User: What surface does the binder cover on this target, a phosphopantetheine-binding protein from Streptomyces?

Target: MPVDGTTAAEAVLAAFKDVTGDTAPRGLDTLPQDVGEWTSLAHVRLVHAIEQQLGCELPERFLAVGPSLGELAAAAGTGGGTA

Starting binder, a 94-residue minibinder: NNLSPEEKEFYRRILEAPTFILILLYSIMKRLARRLSPEYAEEWRNVTDEFLDKAQEFKDAIDDGEGAEEALEELLEAVEEYIEFYRELVREAQ

Predicted starting complex, target first:
């Protein structure tokens, strides 16, 4: 069952705050270069948290730093499955 | 603080760099555990939580300048548990 896009966006933003300690400064447009605490370790933690919260599985390519929060949310909303 | 400034920078770079082996191991373990059983998927989640928590605690200790050696020891223990779980998953998947 795909995860609703609004729910995915909310989960990604909440996970971001939990992992980095900061509210995403550009919301879903936030990129890794916008946030100094968004390191490679933080990114793996973020992806893991998203998968746990939504019960989904993101494609492995999203474990590498690069995507915006919106791109992560879109991946969770379209590629989500039972974890 | 028992770690020198050079040692702290070395570990900080390792923790901040994307590592192909870590990403690959994470992905393989997740896939194997989920394929084997819900019980293995839950155990994978628990060992992954512990490893990532200890990695973050070590990074925080380096940044704070306090407790880095103890945090490194705990991280290494979590790494050993993560690797042992990987070996179990491979054995069970054969």
């Amino acid at each position: 069952m795909p995860v609703d896009g609004t729910t995915a966006a909310e989960a990604v933003l909440a996970a971001f705050k939990d992992v980095t300690g900061d509210t995403a400064p550009r919301g879903l447009d936030t990129l890794p270069q916008d946030v100094g605490e968004w390191t490679s370790l933080a990114h793996v933690r973020l992806v893991h948290a998203i998968e746990q919260q939504l019960g989904c599985e993101l494609p492995e390519r999203f474990l590498a730093v690069g995507p915006s929060l919106g791109e992560l949310a879109a991946a969770a909303g379209t590629g989500g499955g039972t974890a | 603080n028992n770690l020198s400034p050079e040692e702290k920078e070395f570990y900080r770079r390792i923790l901040e760099a994307p590592t192909f082996i870590l990403i690959l191991l994470y992905s393989i373990m997740k896939r194997l555990a989920r394929r084997l059983s819900p019980e293995y998927a839950e155990e994978w989640r628990n060992v992954t939580d512990e490893f990532l928590d200890k990695a973050q605690e070590f990074k925080d200790a380096i940044d704070d300048g306090e407790g880095a050696e103890e945090a490194l020891e705990e991280l290494l223990e979590a790494v050993e548990e993560y690797i042992e779980f990987y070996r179990e998953l491979v054995r069970e998947a054969q």

Reply: A mostly helical patch running from the target's S40 to L63, with E57 on a loop. Every structure and every gain or loss in binding here comes from computation, with no measurement to confirm it. Each design is made from, and compared with, the incumbent, meaning the best so far. Swaps always name binder residues.

User: Tell me if R35->E/W44->F/L52->K compromises binding.

Reply: Yes, predicted binding is compromised. The swaps reverse a charge in helix 1, and shrink an aromatic ring and charge a greasy position in helix 2. Neither this design nor the start docks reliably, so contacts cannot explain the loss.

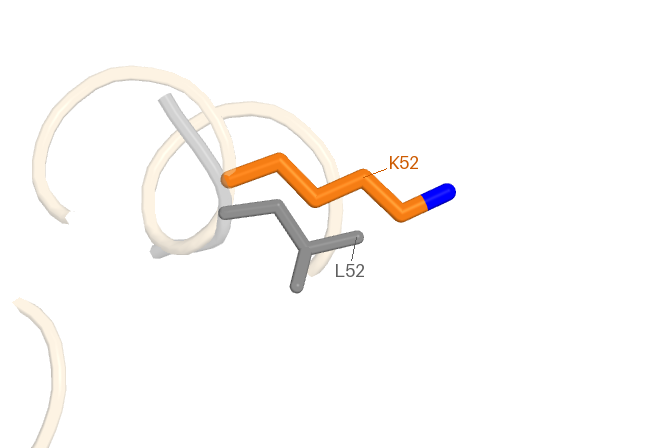
L52->K, with the old binder laid onto the new pose and no target residue near enough to draw; close-ups show old side chains gray, new ones orange and target residues blue. Here and below, any dashes link polar atoms that lie close in one sampled model; the text counts only contacts that most of the models share.

User: Does S27->N/I62->V/D64->R disrupt association with the target?

Reply: No, predicted association is essentially unaffected. A longer polar side chain in helix 1, with a trimmed hydrophobe and a reversed charge in helix 2, leaves the binder's placement uncertain.

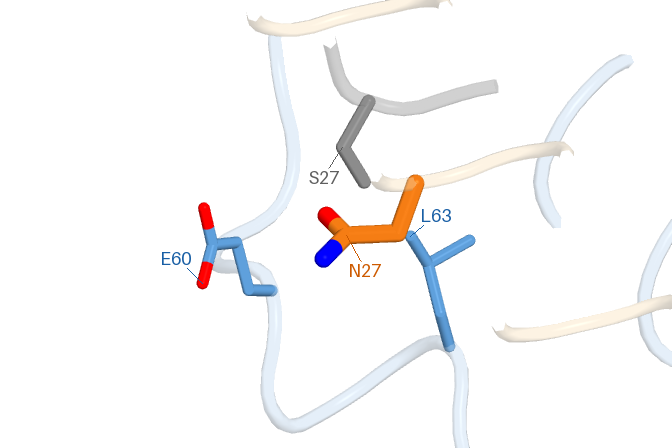
S27->N with the target's E60 and L63.

User: Is the S27->R/D49->E/A55->P variant a poorer binder than the incumbent?

Reply: No, it is modelled as about equivalent. Helix 1 gains a positive charge, while helix 2 gets a longer acid and a proline, which usually strains helices. No dependable pose emerges.

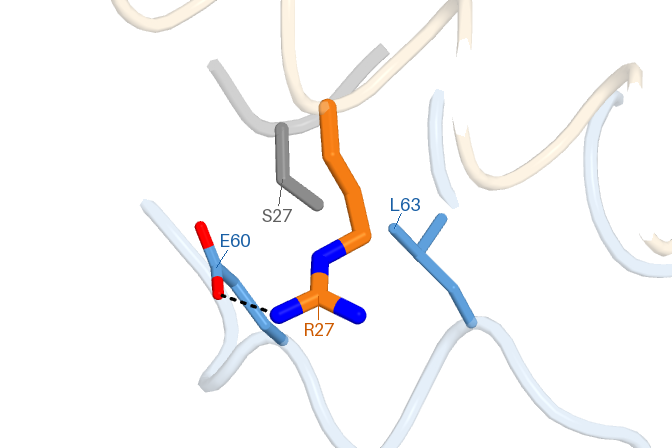
S27->R with the target's E60 and L63.

User: Tell me if I23->V/Y26->W/R45->N compromises binding.

Reply: No, predicted binding stays about level. Helix 1 has one hydrophobe trimmed and a ring enlarged, and helix 2 loses a charge, but the docking remains unresolved.

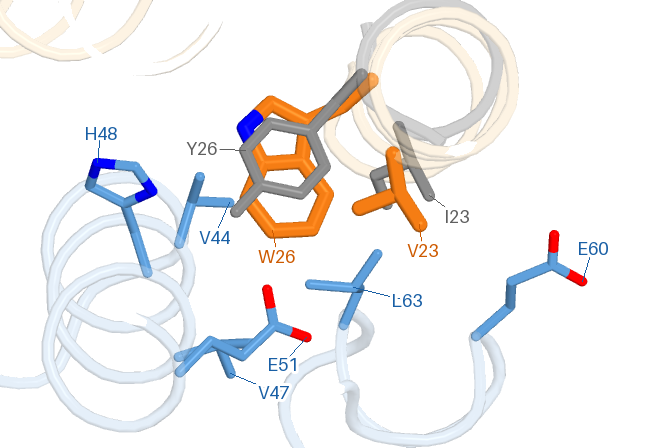
Y26->W and I23->V with the target's V44, H48, E51 and L63.

User: Does E16->Q/R45->M/Q56->M disrupt association?

Reply: No, computed association is much the same. Neutralizing an acid in helix 1 and putting two flexible, greasy methionines in helix 2 does not settle the binder.

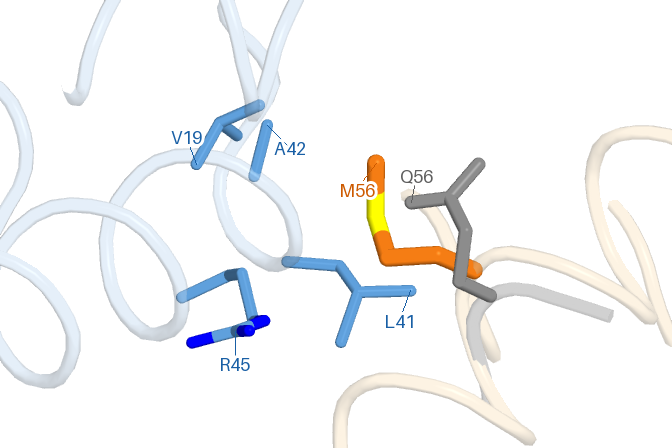
Q56->M with the target's L41, A42 and R45.

User: Is the E16->A/W44->Y variant a poorer binder?

Reply: Yes, it is predicted to be poorer. Helix 1 loses an acid and helix 2 gets a smaller, hydroxyl-bearing ring. Without a trustworthy pose, the cause is unclear.

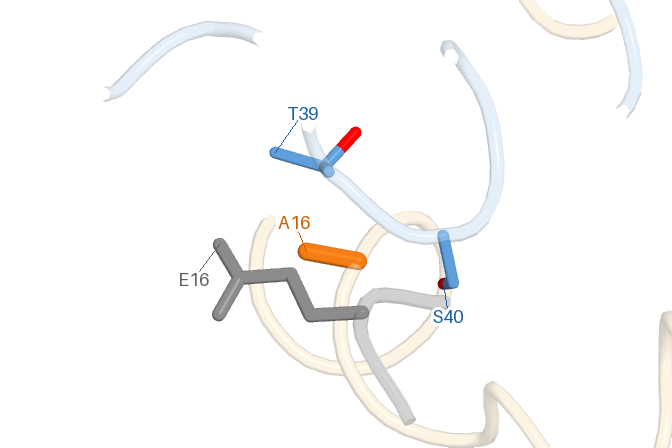
E16->A with the target's T39 and S40.

User: Tell me if E16->Y/I23->F/A55->L compromises binding.

Reply: No, it is expected to hold roughly steady. Two new aromatics in helix 1 and a leucine in helix 2 add hydrophobic bulk without defining an interface.

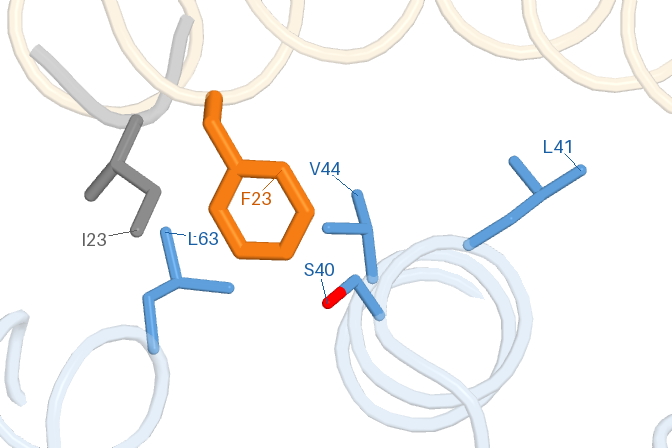
I23->F with the target's S40, L41, V44 and L63.

User: Does Y26->N/S27->W/K30->H disrupt association?

Reply: Yes, modelled association is disrupted. Along helix 1, aromatic bulk shifts one position over and a lysine gives way to a shorter, mostly neutral ring. The placement is too uncertain to say which hurts.

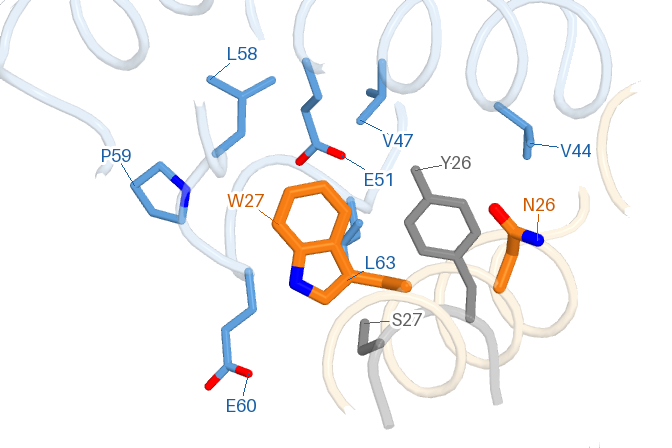
S27->W and Y26->N with the target's V44, E51, E60 and L63.

User: Is the K30->Y/Q56->Y variant a poorer binder?

Reply: Yes, poorer by prediction. Each helix trades a flexible polar side chain for a bulky ring, again with no reliable contacts to explain the result.

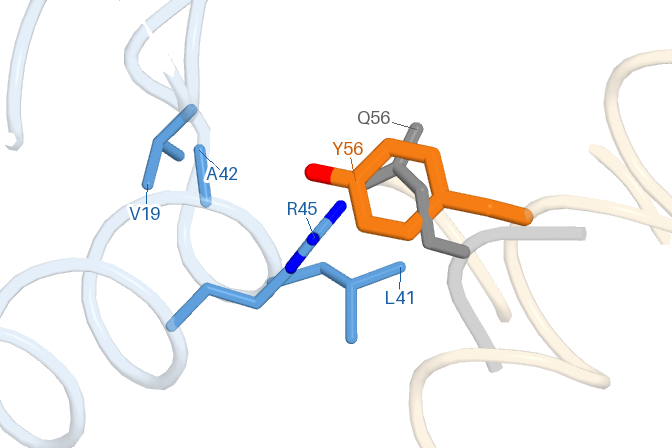
Q56->Y with the target's L41, A42 and R45.

User: Tell me if N1->S/W44->F compromises binding.

Reply: No, predicted binding is about unchanged, and the pose is still uncertain. N1->S sits at the binder's loop-like tip. W44->F appears tolerable here, hinting that the first design suffered from R35->E or L52->K.

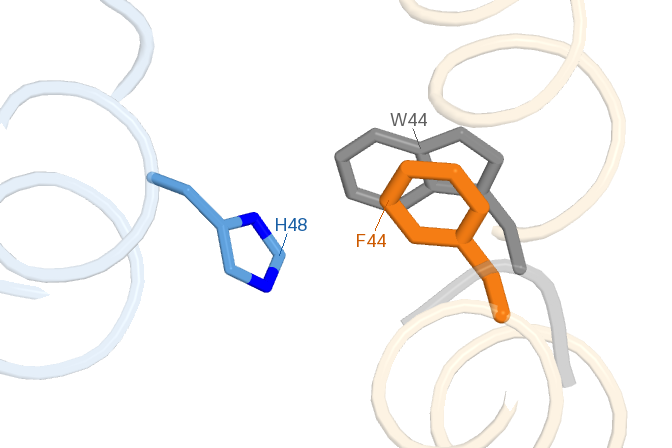
W44->F with the target's H48.

User: Does I23->V/K30->Q disrupt association?

Reply: No, predicted association is greatly promoted, and this becomes the incumbent. The binder now docks in a well-defined way. In helix 1, its V23 grazes the target's V44 and L63, and its Q30 rests against the target's loop residue E57.

A smaller hydrophobe may let the helix seat closer, and glutamine offers a neutral polar partner for the acid. Neither swap can take sole credit, and I23->V brought no gain earlier alongside Y26->W/R45->N.

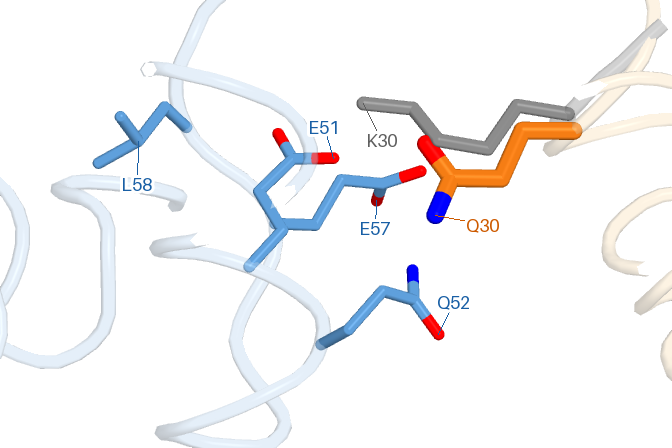
K30->Q with the target's E51, Q52, E57 and L58.

User: Is the F20->Q/D49->E/K59->H variant a poorer binder than this incumbent?

Reply: No, it is predicted to bind better, so it takes over with all five swaps. In helix 1, the binder's F20 had no stable contact, whereas Q20 brushes the target's S40. In helix 2, E49 keeps the hydrogen bond D49 made to the target's H48 and also lies against that residue, plausibly thanks to its extra carbon. The binder's H59 gives up the lysine's salt bridge to the target's E37 and just reaches the target's L41.

Elsewhere, the binder's L52 gains packing with the target's V44, while the binder's T48 loosens from the target's H48. Closer hydrophobic fit may outweigh the lost salt bridge, though the swaps cannot be separated.

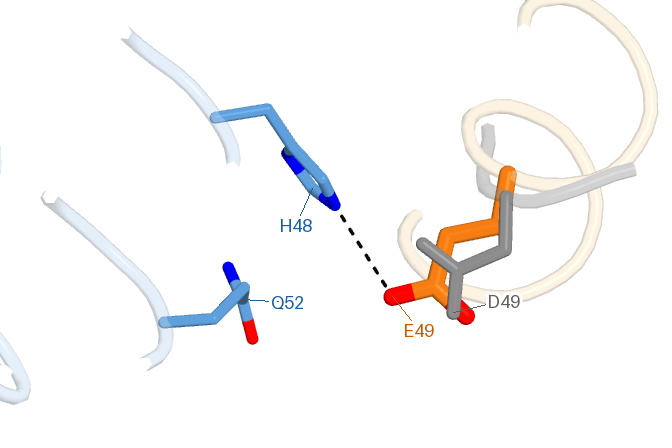
D49->E with the target's H48 and Q52.

User: Tell me if S4->T/T48->V compromises binding.

Reply: No, computed binding is intact but no better, so the incumbent stays. The binder's loop position 4 makes no lasting contact either way. In helix 2, valine presses against the target's H48, which threonine only skimmed, but the binder's Y26 loses its packing with the target's E51. These changes may cancel.

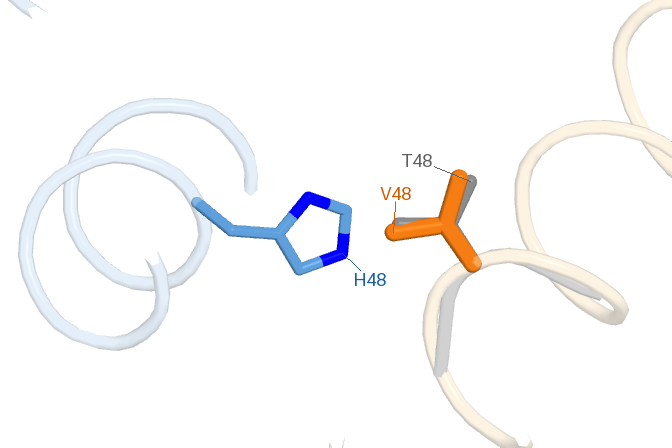
T48->V with the target's H48.

User: Does L24->A/L52->E disrupt association?

Reply: Yes, predicted association is severely disrupted, and the defined pose is lost. The binder's L24, in helix 1, had no steady partner. Its L52, in helix 2, nestled among the target's V44, R45 and H48, with a backbone-mediated hydrogen bond to R45. Burying an acid there is the likelier problem, even with an arginine nearby.

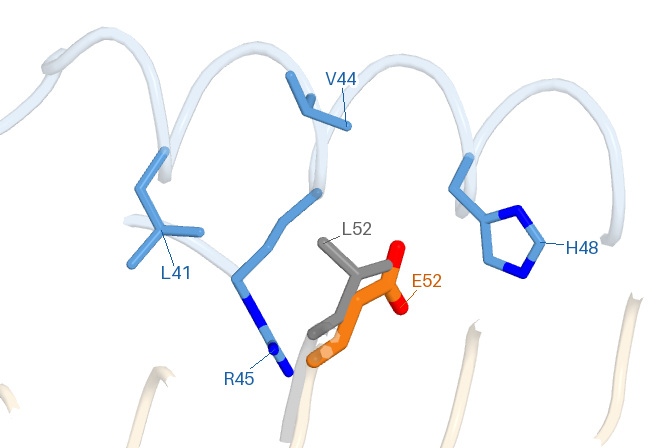
L52->E, with the variant laid onto the earlier pose beside the target's L41, V44, R45 and H48.

User: Is the L15->A/S27->Q/Q30->L variant a poorer binder?

Reply: Yes, it is modelled as poorer. In helix 1, A15 loses the leucine's faint contact with the target's L41. Q27 stays against the target's E60 and adds a hydrogen bond to the backbone of its L58. L30 still meets the target's E57, but offers the acid no polar group.

The binder's R31 gains a salt bridge to that E57 and its H59 settles on the target's L41, while its Y26 slips from the target's E51. New contacts evidently need not mean a better prediction, and no single cause stands out.

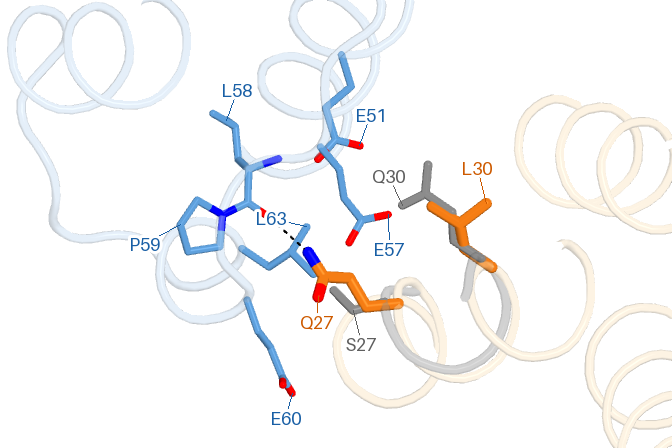
S27->Q and Q30->L with the target's E57, L58 and E60.

User: Tell me if L24->M/S27->M/L52->P compromises binding.

Reply: Yes, predicted binding is badly compromised, and the docking becomes unreliable. Methionines replace the binder's noncontacting L24 and its S27, which sat against the target's E60. Proline removes the leucine that met the target's V44, R45 and H48 and could kink helix 2, making it the main suspect.

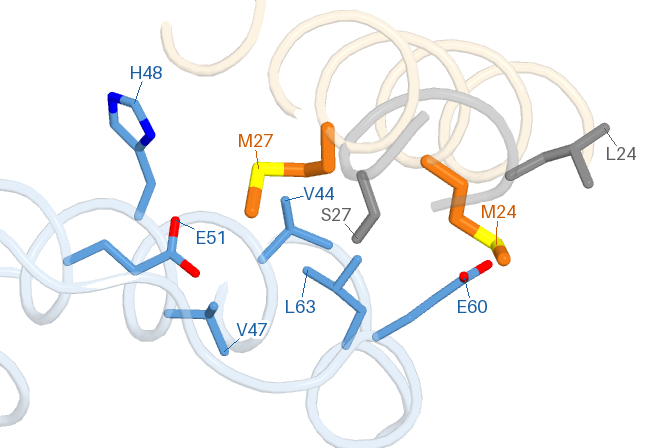
S27->M and L24->M, with the variant laid onto the earlier pose beside the target's V44, E60 and L63.

User: Does S27->N/Q30->K/H59->K disrupt association?

Reply: Yes, computed association is sharply weakened. The binder's N27 still meets the target's E60. Its restored K30 stays on the target's E57 and adds a salt bridge to E51, while its K59 grazes the target's T39 instead of L41.

The binder's R45 and T48 move onto the target's H48, the arginine with a backbone hydrogen bond. However, the binder's E49 loses both its bond and its packing there, and its Y26 no longer lies against the target's E51. Lysine may draw that acid away from the tyrosine, though any of the three swaps could drive the rearrangement.

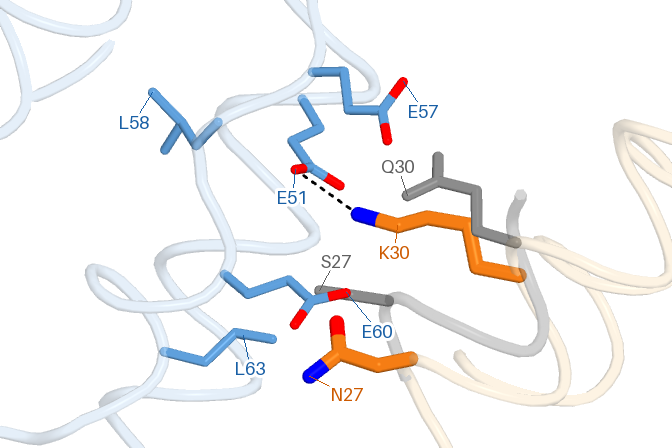
Q30->K and S27->N with the target's E51, E57 and E60.

User: Is the T19->V/L24->R/Q56->E variant a poorer binder?

Reply: No, it is predicted to be about equivalent, and the incumbent stays. In helix 1, valine matches threonine's shape and keeps its fit against the target's S40 and L41, suggesting the hydroxyl is dispensable. The binder's R24 just reaches the target's E60. In helix 2, Q56 leaned on the target's R45, whereas E56 only skims R45 and L41. Neither new charge forms a salt bridge.

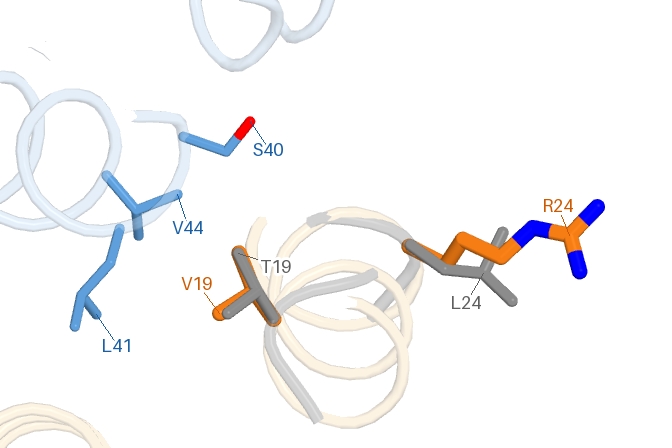
T19->V and L24->R with the target's S40, L41 and V44.

User: Tell me if L24->A/N46->D compromises binding.

Reply: No, predicted binding is essentially intact. Neither binder position, in helix 1 and helix 2 respectively, holds a contact before or after. Tolerance of L24->A here points to L52->E as the cause of the earlier collapse.

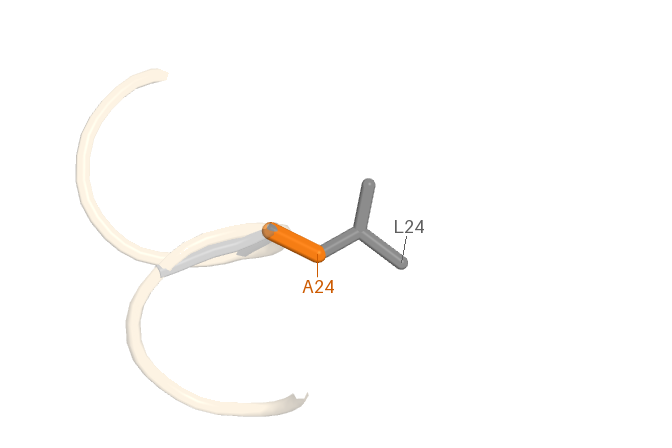
L24->A, with no target residue near enough to draw.

User: Which design comes out best overall?

Reply: The incumbent, carrying F20->Q/I23->V/K30->Q/D49->E/K59->H. It has a confidently modelled interface and is predicted to bind far better than the start.

Its sequence: NNLSPEEKEFYRRILEAPTQILVLLYSIMQRLARRLSPEYAEEWRNVTEEFLDKAQEFHDAIDDGEGAEEALEELLEAVEEYIEFYRELVREAQ

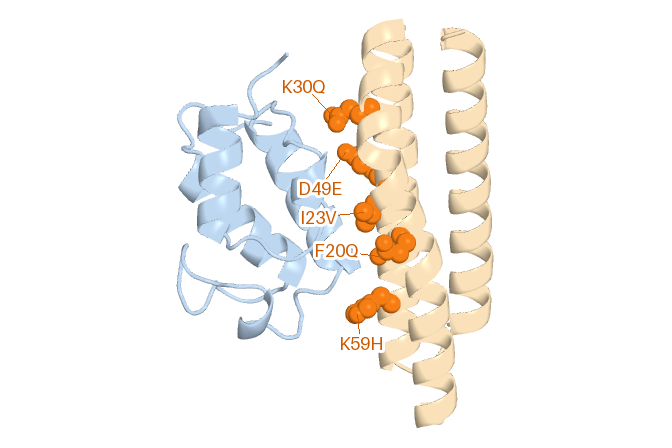
The whole final complex, with the target pale blue, the binder pale orange and side chains that differ from the start as orange spheres.

User: What does this target want from a binder?

Reply: The predictions favor hydrophobic cover for the target's L41 and V44, supplied by the binder's T19, L22, A55 and especially L52. The target's H48 is a hub, met by the binder's W44, L52, E49 and Y26. They favor an acid with enough reach at binder position 49, and a tyrosine at 26, which hydrogen-bonds to the target's H48 and E51 and lies against its L63.

Around the edge, the binder's D53 and R34 form salt bridges with the target's R45 and E57, respectively. The binder's Q56 also flanks that arginine, its R45 rests on the target's Q52, and its small S27 sits against the target's E60. Valine at binder position 23 and neutral glutamine at 30 are favored as a pair, while positions 4, 24 and 46 look permissive.

The predictions argue against charge or proline at binder position 52, and against gaining a salt bridge at the expense of the contacts around the target's H48 and E51. Since every design combines swaps, these single-position preferences remain inferences.